# Minibinder mutants against a Methanosphaera pseudomurein-binding protein

Target, a pseudomurein-binding protein from Methanosphaera (possibly a single domain of it): MKIKKEVKKELTKEEYSDFIKKVISINEKQKSMPSYVMIDDVKIYKNEYIEAIENVNKFILENGRHPETITIYVKRRRK

Starting design, a minibinder of 66 residues: ERREIIRRSERILERNLRRLRAAGDVRLFNAFMEARRAFEDYKKSGSRDAFIIFAFLFISAIYQSQ

Here is the predicted structure of the unmutated complex.
Amino acid sequence: MKIKKEVKKELTKEEYSDFIKKVISINEKQKSMPSYVMIDDVKIYKNEYIEAIENVNKFILENGRHPETITIYVKRRRK
Amino acid sequence: ERREIIRRSERILERNLRRLRAAGDVRLFNAFMEARRAFEDYKKSGSRDAFIIFAFLFISAIYQSQ
Repeated sequence: MKIKKEVKKELTKEEYSDFIKKVISINEKQKSMPSYVMIDDVKIYKNEYIEAIENVNKFILENGRHPETITIYVKRRRK
Repeated sequence: ERREIIRRSERILERNLRRLRAAGDVRLFNAFMEARRAFEDYKKSGSRDAFIIFAFLFISAIYQSQ
């Protein structure tokens, strides 16, 4: 009965490392995280990449290592 | 659960900072110090955005260490 999450993008370690550097750089320049980032012409909204980052952080804390891939799921928003 | 995440994050940060200082790995030590500074900002503010910035820096540092 649970709604199955829809995958928006799956990233390798190298790919999400690059995306992380981009977000950090933007945050340093404008003192706020970007509302979205583009990865291979796919628009990833802030709530989507935040969830992904929270999942990676939790994985590292639980397992002591980086996950091999990161999955970004579609998150629906009215705004 | 938040307290446990904070405690585990702090332990990992401190362990890596000690190890990297002893090894003389300045670049990686600085990456973890950036994450540590953001972690301290999060502890002061309690803001979710501050925690997410810490998470970005922490994950980046861990990636570089592997």

The site was largely helical. It combined hydrophobic target residues, including I20, I24, M33, I50, I53, I60 and L61, with polar and charged ones such as K46, E54, N57 and H66. The starting binder laid helix 3, from R48 to Y63, across this surface, while I5, R8 and I12 of its helix 1 gathered around target L61.

Every structure and binding outcome described here was predicted by computation, and none was measured. Each mutant was made from and compared with the template, meaning the best design up to that point.

## Helices 1 and 3 on the target's helical face

R48M, early in binder helix 3, ranked far worse than the starting design. The arginine had formed a salt bridge with target E54, and with methionine there the binder could not be placed reliably on the target. Methionine keeps a long, flexible chain but has no charge, which suggests that the ion pair helped to position this end of the helix.

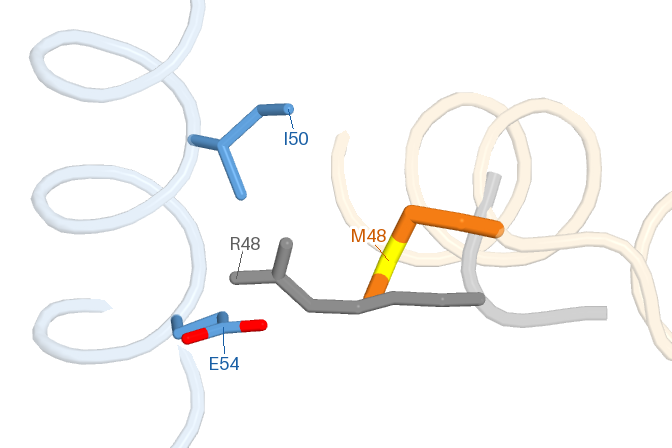
R48M beside target I50 and E54, with the old side chain in gray, the new one in orange and target residues in blue. The close-ups each come from a single predicted structure, whose polar contacts are dashed; the text follows the consensus of the predictions, so the two can differ.

I5L, in helix 1, left the ranking essentially unchanged and was not kept. Leucine lay against target L61 as isoleucine had, so one aliphatic side chain appeared to stand in for another of the same size.

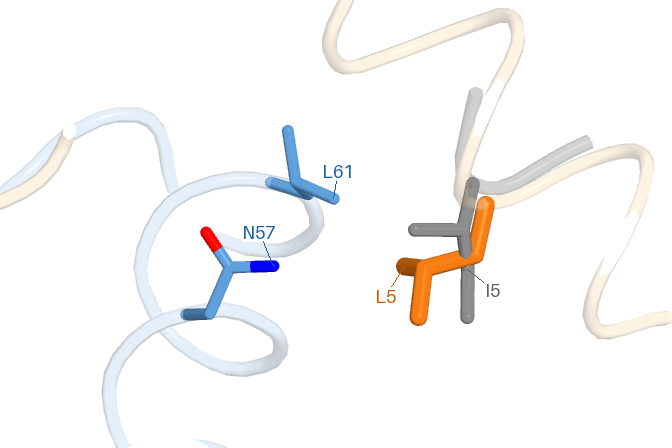
I5L with target N57 and L61.

In the middle of helix 3, F56R was computed to be highly unfavorable. The phenylalanine had sat among target F19, I20, V23, I24, Y49 and I53, whereas the arginine mutant had no dependable bound arrangement. Burying a charge in this hydrophobic patch would mean shedding its water with little compensation, a likely reason for the result.

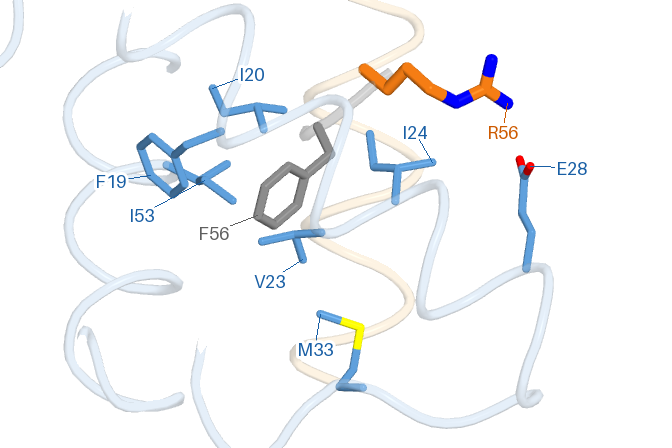
F56R with target F19, I20, V23, I24, E28, M33 and I53.

## Along helix 3 and its neighboring helices

The double mutant I53Y/Y63I was far superior by the score and became the template. Binder I53 had touched target N27 and M33. Tyrosine kept these contacts, reached target I24 and hydrogen-bonded to target E28, as its ring and hydroxyl allow on a mixed surface. Farther along helix 3, binder Y63 had rested on target K13 and H66, with a backbone hydrogen bond to H66. Isoleucine gave up that bond and lay against target Y16, S17 and H66.

Elsewhere, binder S9 gained a hydrogen bond to target N57 and binder Q66 met target R65, while binder I59 lost its backbone bond to target H66. Either mutation could have improved the fit, and this comparison did not separate them.

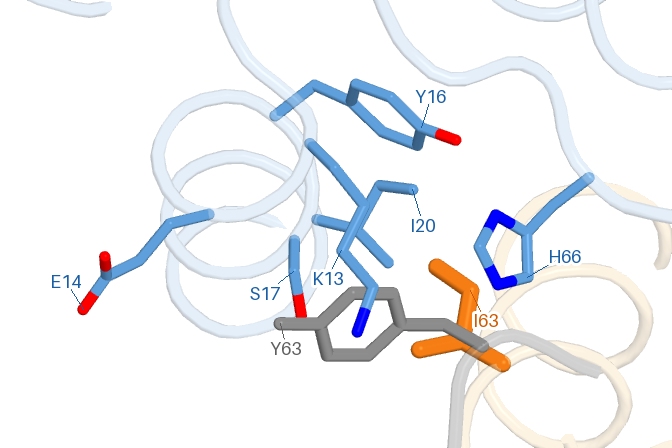
Y63I with target K13, Y16, S17, I20 and H66.

I12A/E34R/F56A, with a mutation in each helix, ranked better and was carried forward. In helix 2, binder E34 had been close to the like charge of target E28, and arginine turned that pairing into a salt bridge. The alanine at binder position 12 only grazed target L61, against which isoleucine had packed. At position 56, alanine kept just target I24 from the phenylalanine's broad hydrophobic surroundings.

Binder I52 and A55 now packed against target I53 and N57, respectively, although binder I5 loosened from target L61 and binder S9 lost its hydrogen bond. Relief of charge repulsion and closer seating of helix 3 were both plausible explanations, but no single mutation could be credited.

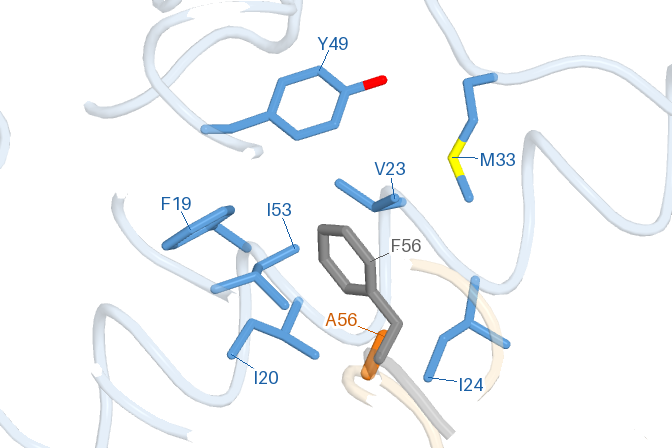
F56A with target F19, I20, V23, I24, M33, Y49 and I53.

S9F/I59L/Q66N was far inferior to this template by the score. Phenylalanine at position 9 packed against target N57 and L61, which serine had only brushed. In helix 3, binder I59 had fitted among target I20, I53, V56, N57 and I60; leucine kept I20 and V56 and turned toward target Y16. The terminal binder Q66 had hydrogen-bonded to the backbone of target G64 and H66 and rested on R65 and H66, while the shorter asparagine made only faint contact with target K13 and H66.

New backbone-mediated hydrogen bonds, from binder R8 to target L61 and binder A55 to target N57, did not compensate. The cost could have come from altered packing at 59, lost reach at 66, added bulk at 9, or a combination.

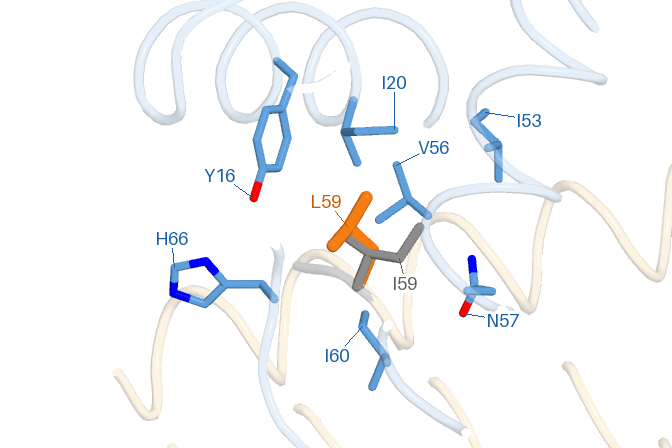
I59L with target Y16, I20, I53, V56, N57, I60 and H66.

F58I/I62Y, toward the end of helix 3, was computed to be neutral, and the template stayed. Binder F58 had covered target I60 and L61, whereas isoleucine merely skimmed target N57. Tyrosine at 62 took over the isoleucine's contact with target I60. Binder S9 regained its bond to target N57, and binder Q66 lost its bond to target G64 and its contact with R65. These changes may have offset one another, or each may have mattered little.

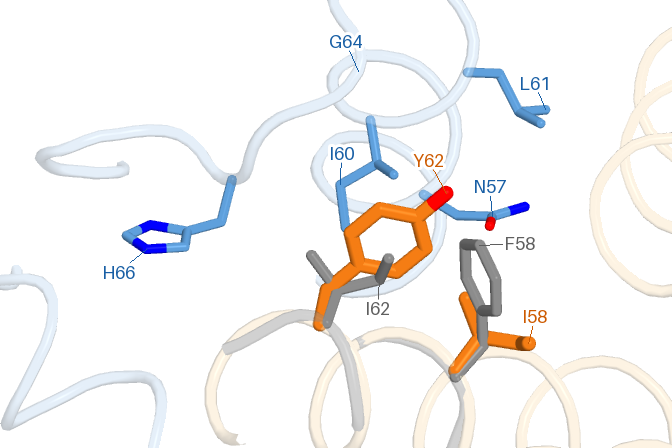
F58I and I62Y with target N57, I60, L61, G64 and H66.

A55G/L57A ranked worse than the template. Binder A55 had packed against target N57 and binder L57 against target I24, and the smaller replacements hardly reached the target. A new hydrogen bond from binder R8 to the backbone of target L61 did not make up the difference. Thinner packing was one likely cause, and glycine's flexibility may also have destabilized helix 3.

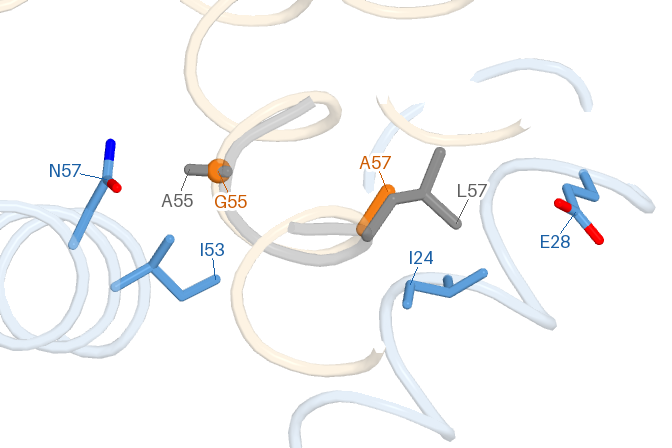
A55G and L57A with target I24, E28, I53 and N57.

## Helix 1 beside target N57 and L61

The single mutation I5Y was computed to be favorable and entered the template. Isoleucine had by then been making only marginal contact with target N57 and L61. Tyrosine extended across target E54, K58 and L61 and formed a hydrogen bond to N57. Its ring offered a flat surface for the aliphatic parts of those side chains, and its hydroxyl suited a polar partner.

The rest of helix 1 engaged too: binder R2 formed a salt bridge with target E54, R8 bonded to the backbone of target L61, and S9 bonded to target N57. Binder F58 lost contact with target I60. Since leucine had made no difference on the earlier template, the benefit probably came from tyrosine's reach and polar tip more than from hydrophobicity alone.

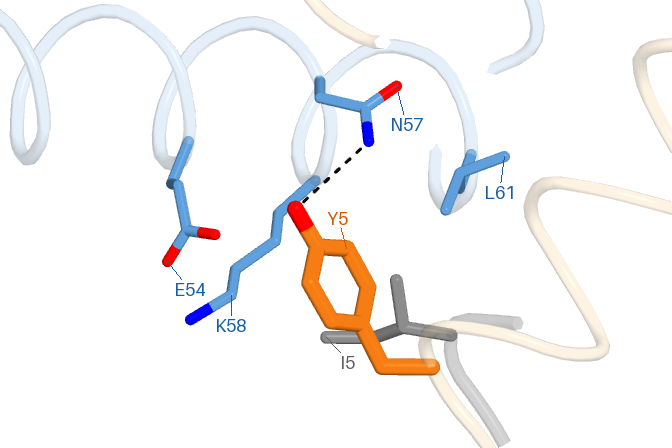
I5Y with target E54, N57, K58 and L61.

## Helix 3 over target I24, M33 and I53

D49T/Y53R/A56I was inferior by the score. Threonine at 49 stayed against target M33 but lost the aspartate's salt bridge to target K46. Arginine at 53 retained only target N27, giving up the tyrosine's contacts with target I24, E28 and M33, including the hydrogen bond. Isoleucine at 56 added target I53 to the alanine's contact with target I24. The bridge from binder R34 to target E28 also disappeared, as did packing of binder A55 against target N57. From this mutant alone, either lost polar contacts or extra bulk at 56 could have been responsible.

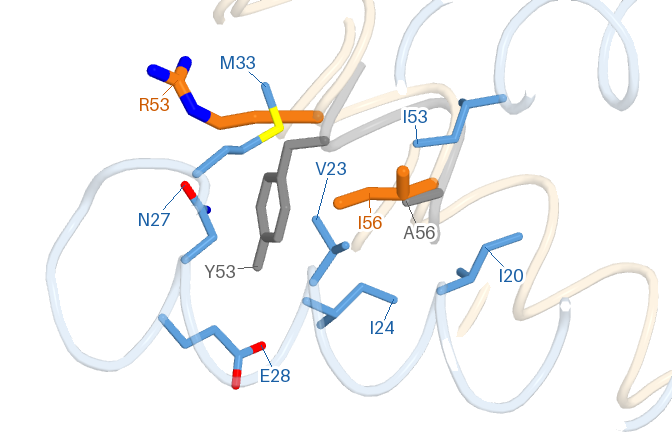
Y53R and A56I with target I20, V23, I24, N27, E28, M33 and I53.

D49W ranked level with the template and was not adopted. Tryptophan gave up the salt bridge with target K46 and instead spread over target M33, K46 and I50. That ion pair therefore seemed replaceable, at least when nonpolar packing took its place.

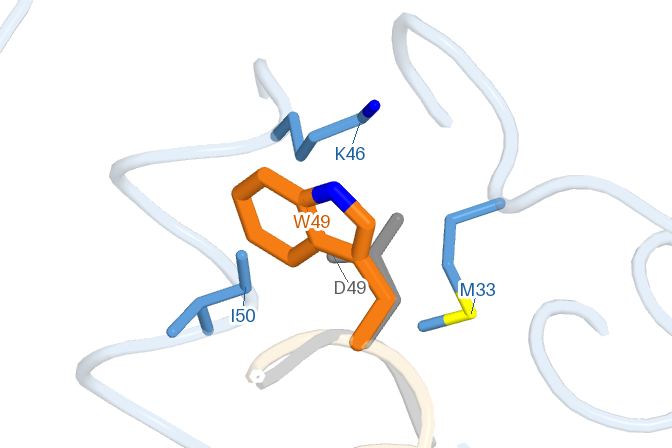
D49W with target M33, K46 and I50.

With I59V, the score scarcely moved, so isoleucine was retained. Valine still met target V56, N57 and I60 but fell short of target I20 and I53. Binder A56 picked up target I53 and binder Y5 bonded to target E54, while binder A55 lost its packing against target N57. Valine shares isoleucine's β-branching and kept the contacts with target N57 and I60 that leucine had lost. Shape may thus have mattered more than size, although leucine was never tested alone.

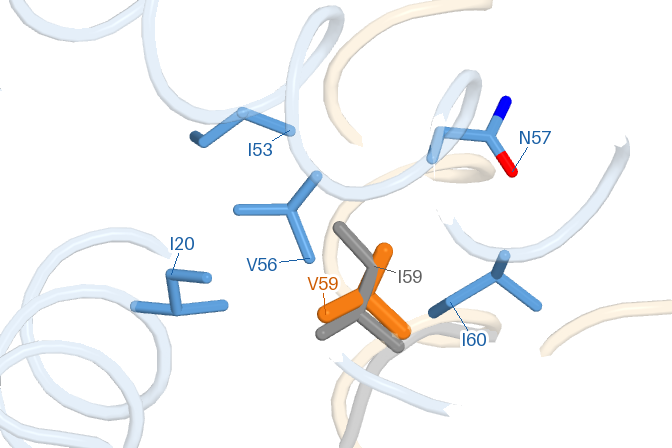
I59V with target I20, I53, V56, N57 and I60.

Y53R on its own was computed to be neither favorable nor unfavorable, and the template kept tyrosine. Arginine again touched only target N27, losing the packing against target I24, E28 and M33 and the hydrogen bond to E28. The contacts did not explain why this cost so little. The result pointed to D49T, A56I or a combined effect as the source of the decline in D49T/Y53R/A56I.

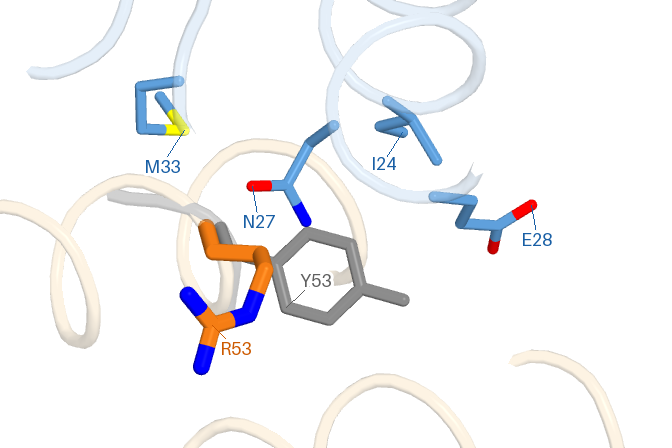
Y53R with target I24, N27, E28 and M33.

Y5E/A56L ranked worse. Glutamate at position 5 touched only target K58, losing the tyrosine's packing against target E54 and L61 and its bond to N57. Leucine at 56 reached target I20, V23, M33 and I53 as well as I24, while binder I59 lost contact with target I53. Removing the favorable tyrosine could have accounted for the drop, so the effect of leucine remained uncertain. Its wider hydrophobic contact was not enough to offset the cost.

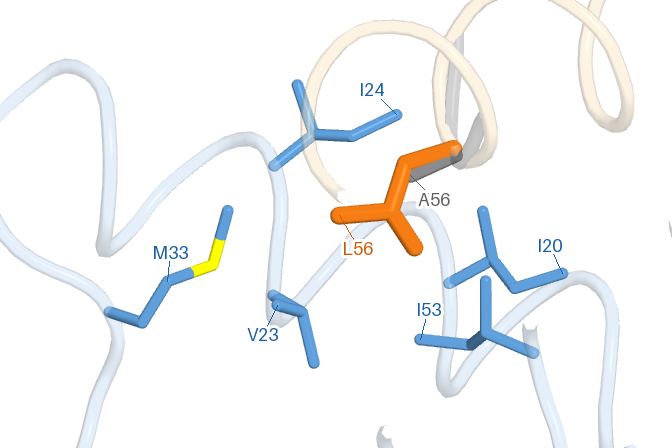
A56L with target I20, V23, I24, M33 and I53.

## The rim around target L61

R8K, in helix 1, made no appreciable difference to the ranking and was not carried forward. Arginine had packed against target L61 and hydrogen-bonded to its backbone, whereas lysine kept the charge but only brushed that residue. The arginine's contacts apparently contributed little.

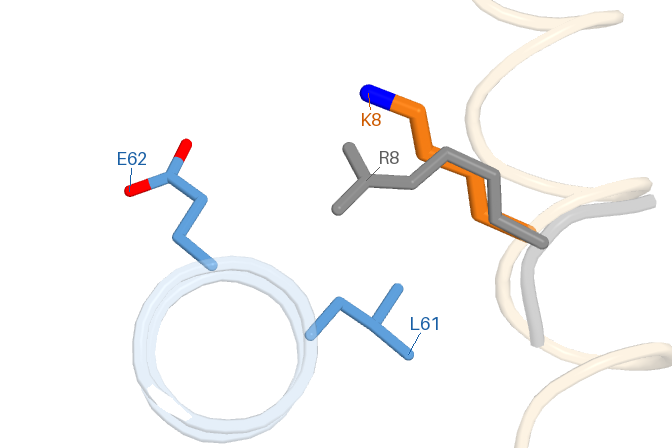
R8K with target L61 and E62.

R8I/A55V was on a par with the template by the score and did not replace it. Isoleucine at 8 preserved packing against target L61 without the backbone bond. Valine at 55 added target I53 to the alanine's contact with target N57, and binder Y5 gained a hydrogen bond to target E54. Position 8 seemed not to require a charge, and position 55 seemed to have room for a slightly larger residue.

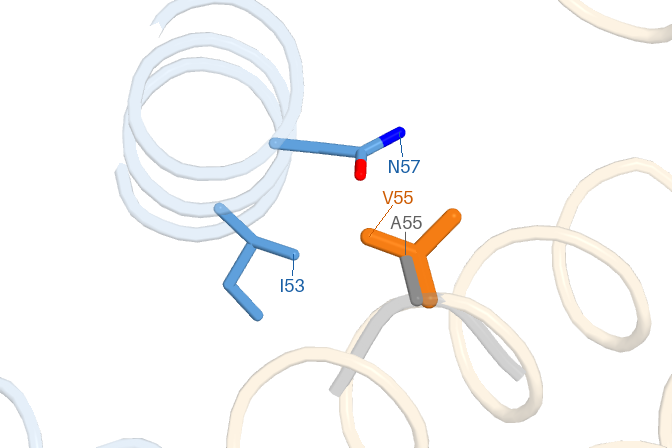
A55V with target I53 and N57.

E1S/R2K/S9I was computed to be about neutral, leaving the template unchanged. Neither residue at the binder's first position made lasting contact with the target. Lysine at 2 lost the arginine's salt bridge to target E54, and isoleucine at 9 traded the serine's hydrogen bond to target N57 for packing against target L61. Binder F58 settled against target I60 and L61, while binder R8 stopped packing against L61. The added nonpolar contact may have balanced the polar losses.

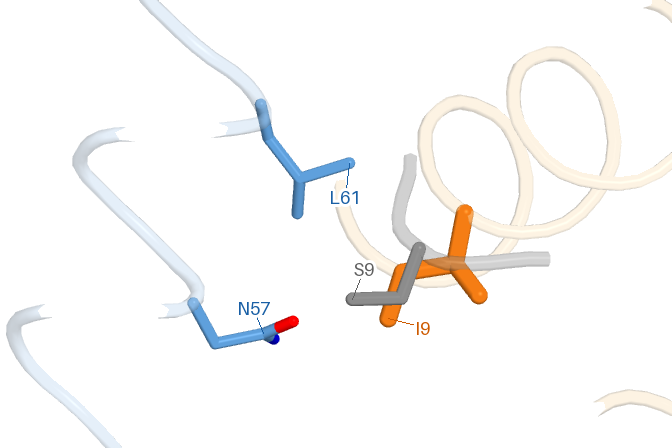
S9I with target N57 and L61.

## The interface as a whole

The best design overall was the template established by I5Y: ERREYIRRSERALERNLRRLRAAGDVRLFNAFMRARRAFEDYKKSGSRDAFIYFAALFISAIIQSQ

It carried I5Y/I12A/E34R/I53Y/F56A/Y63I, ranked far better than the starting design, and had a confidently predicted interface.

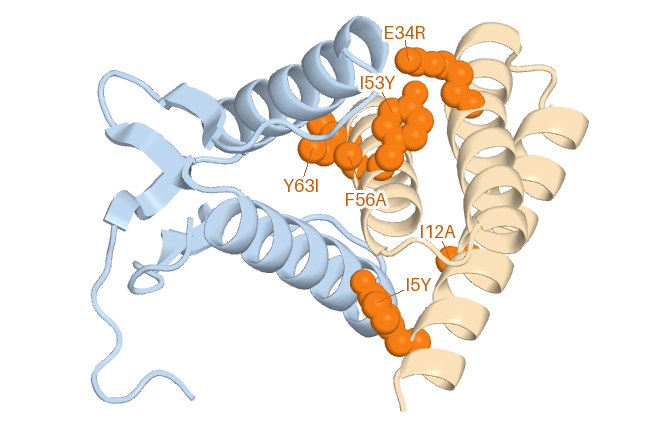
The final complex, with the target in pale blue, the binder in pale orange and side chains that differ from the start as orange spheres.

The predictions favored a binder whose helix 3 covered the hydrophobic face, with complementary charges at the edges. The clearest single-position evidence supported arginine at binder 48, paired with target E54, and tyrosine at binder 5, spanning target E54 to L61. Arginine at binder 34 opposite target E28, tyrosine at 53 and isoleucine at 63 near target Y16 were favored as parts of combinations, although 53 also accepted arginine.

Along helix 3, the favored pattern was a β-branched isoleucine or valine at 59, alanine or valine at 55, alanine at 56 and leucine at 57, followed by a terminal glutamine that reached the target's G64–H66 loop. Much of that pattern rested on combined mutants, and binder I52, though well packed, was never varied. Binder positions 2, 8, 49, 58 and 62 tolerated the replacements tried.

The predictions argued most strongly against removing the arginine at binder 48 or placing one at 56, facing the hydrophobic patch. With less certainty about individual causes, they also disfavored trimming 55 and 57 together, the S9F/I59L/Q66N combination, and glutamate at 5. Both mutants that enlarged binder A56 ranked worse, so more hydrophobic contact there did not guarantee better predicted binding.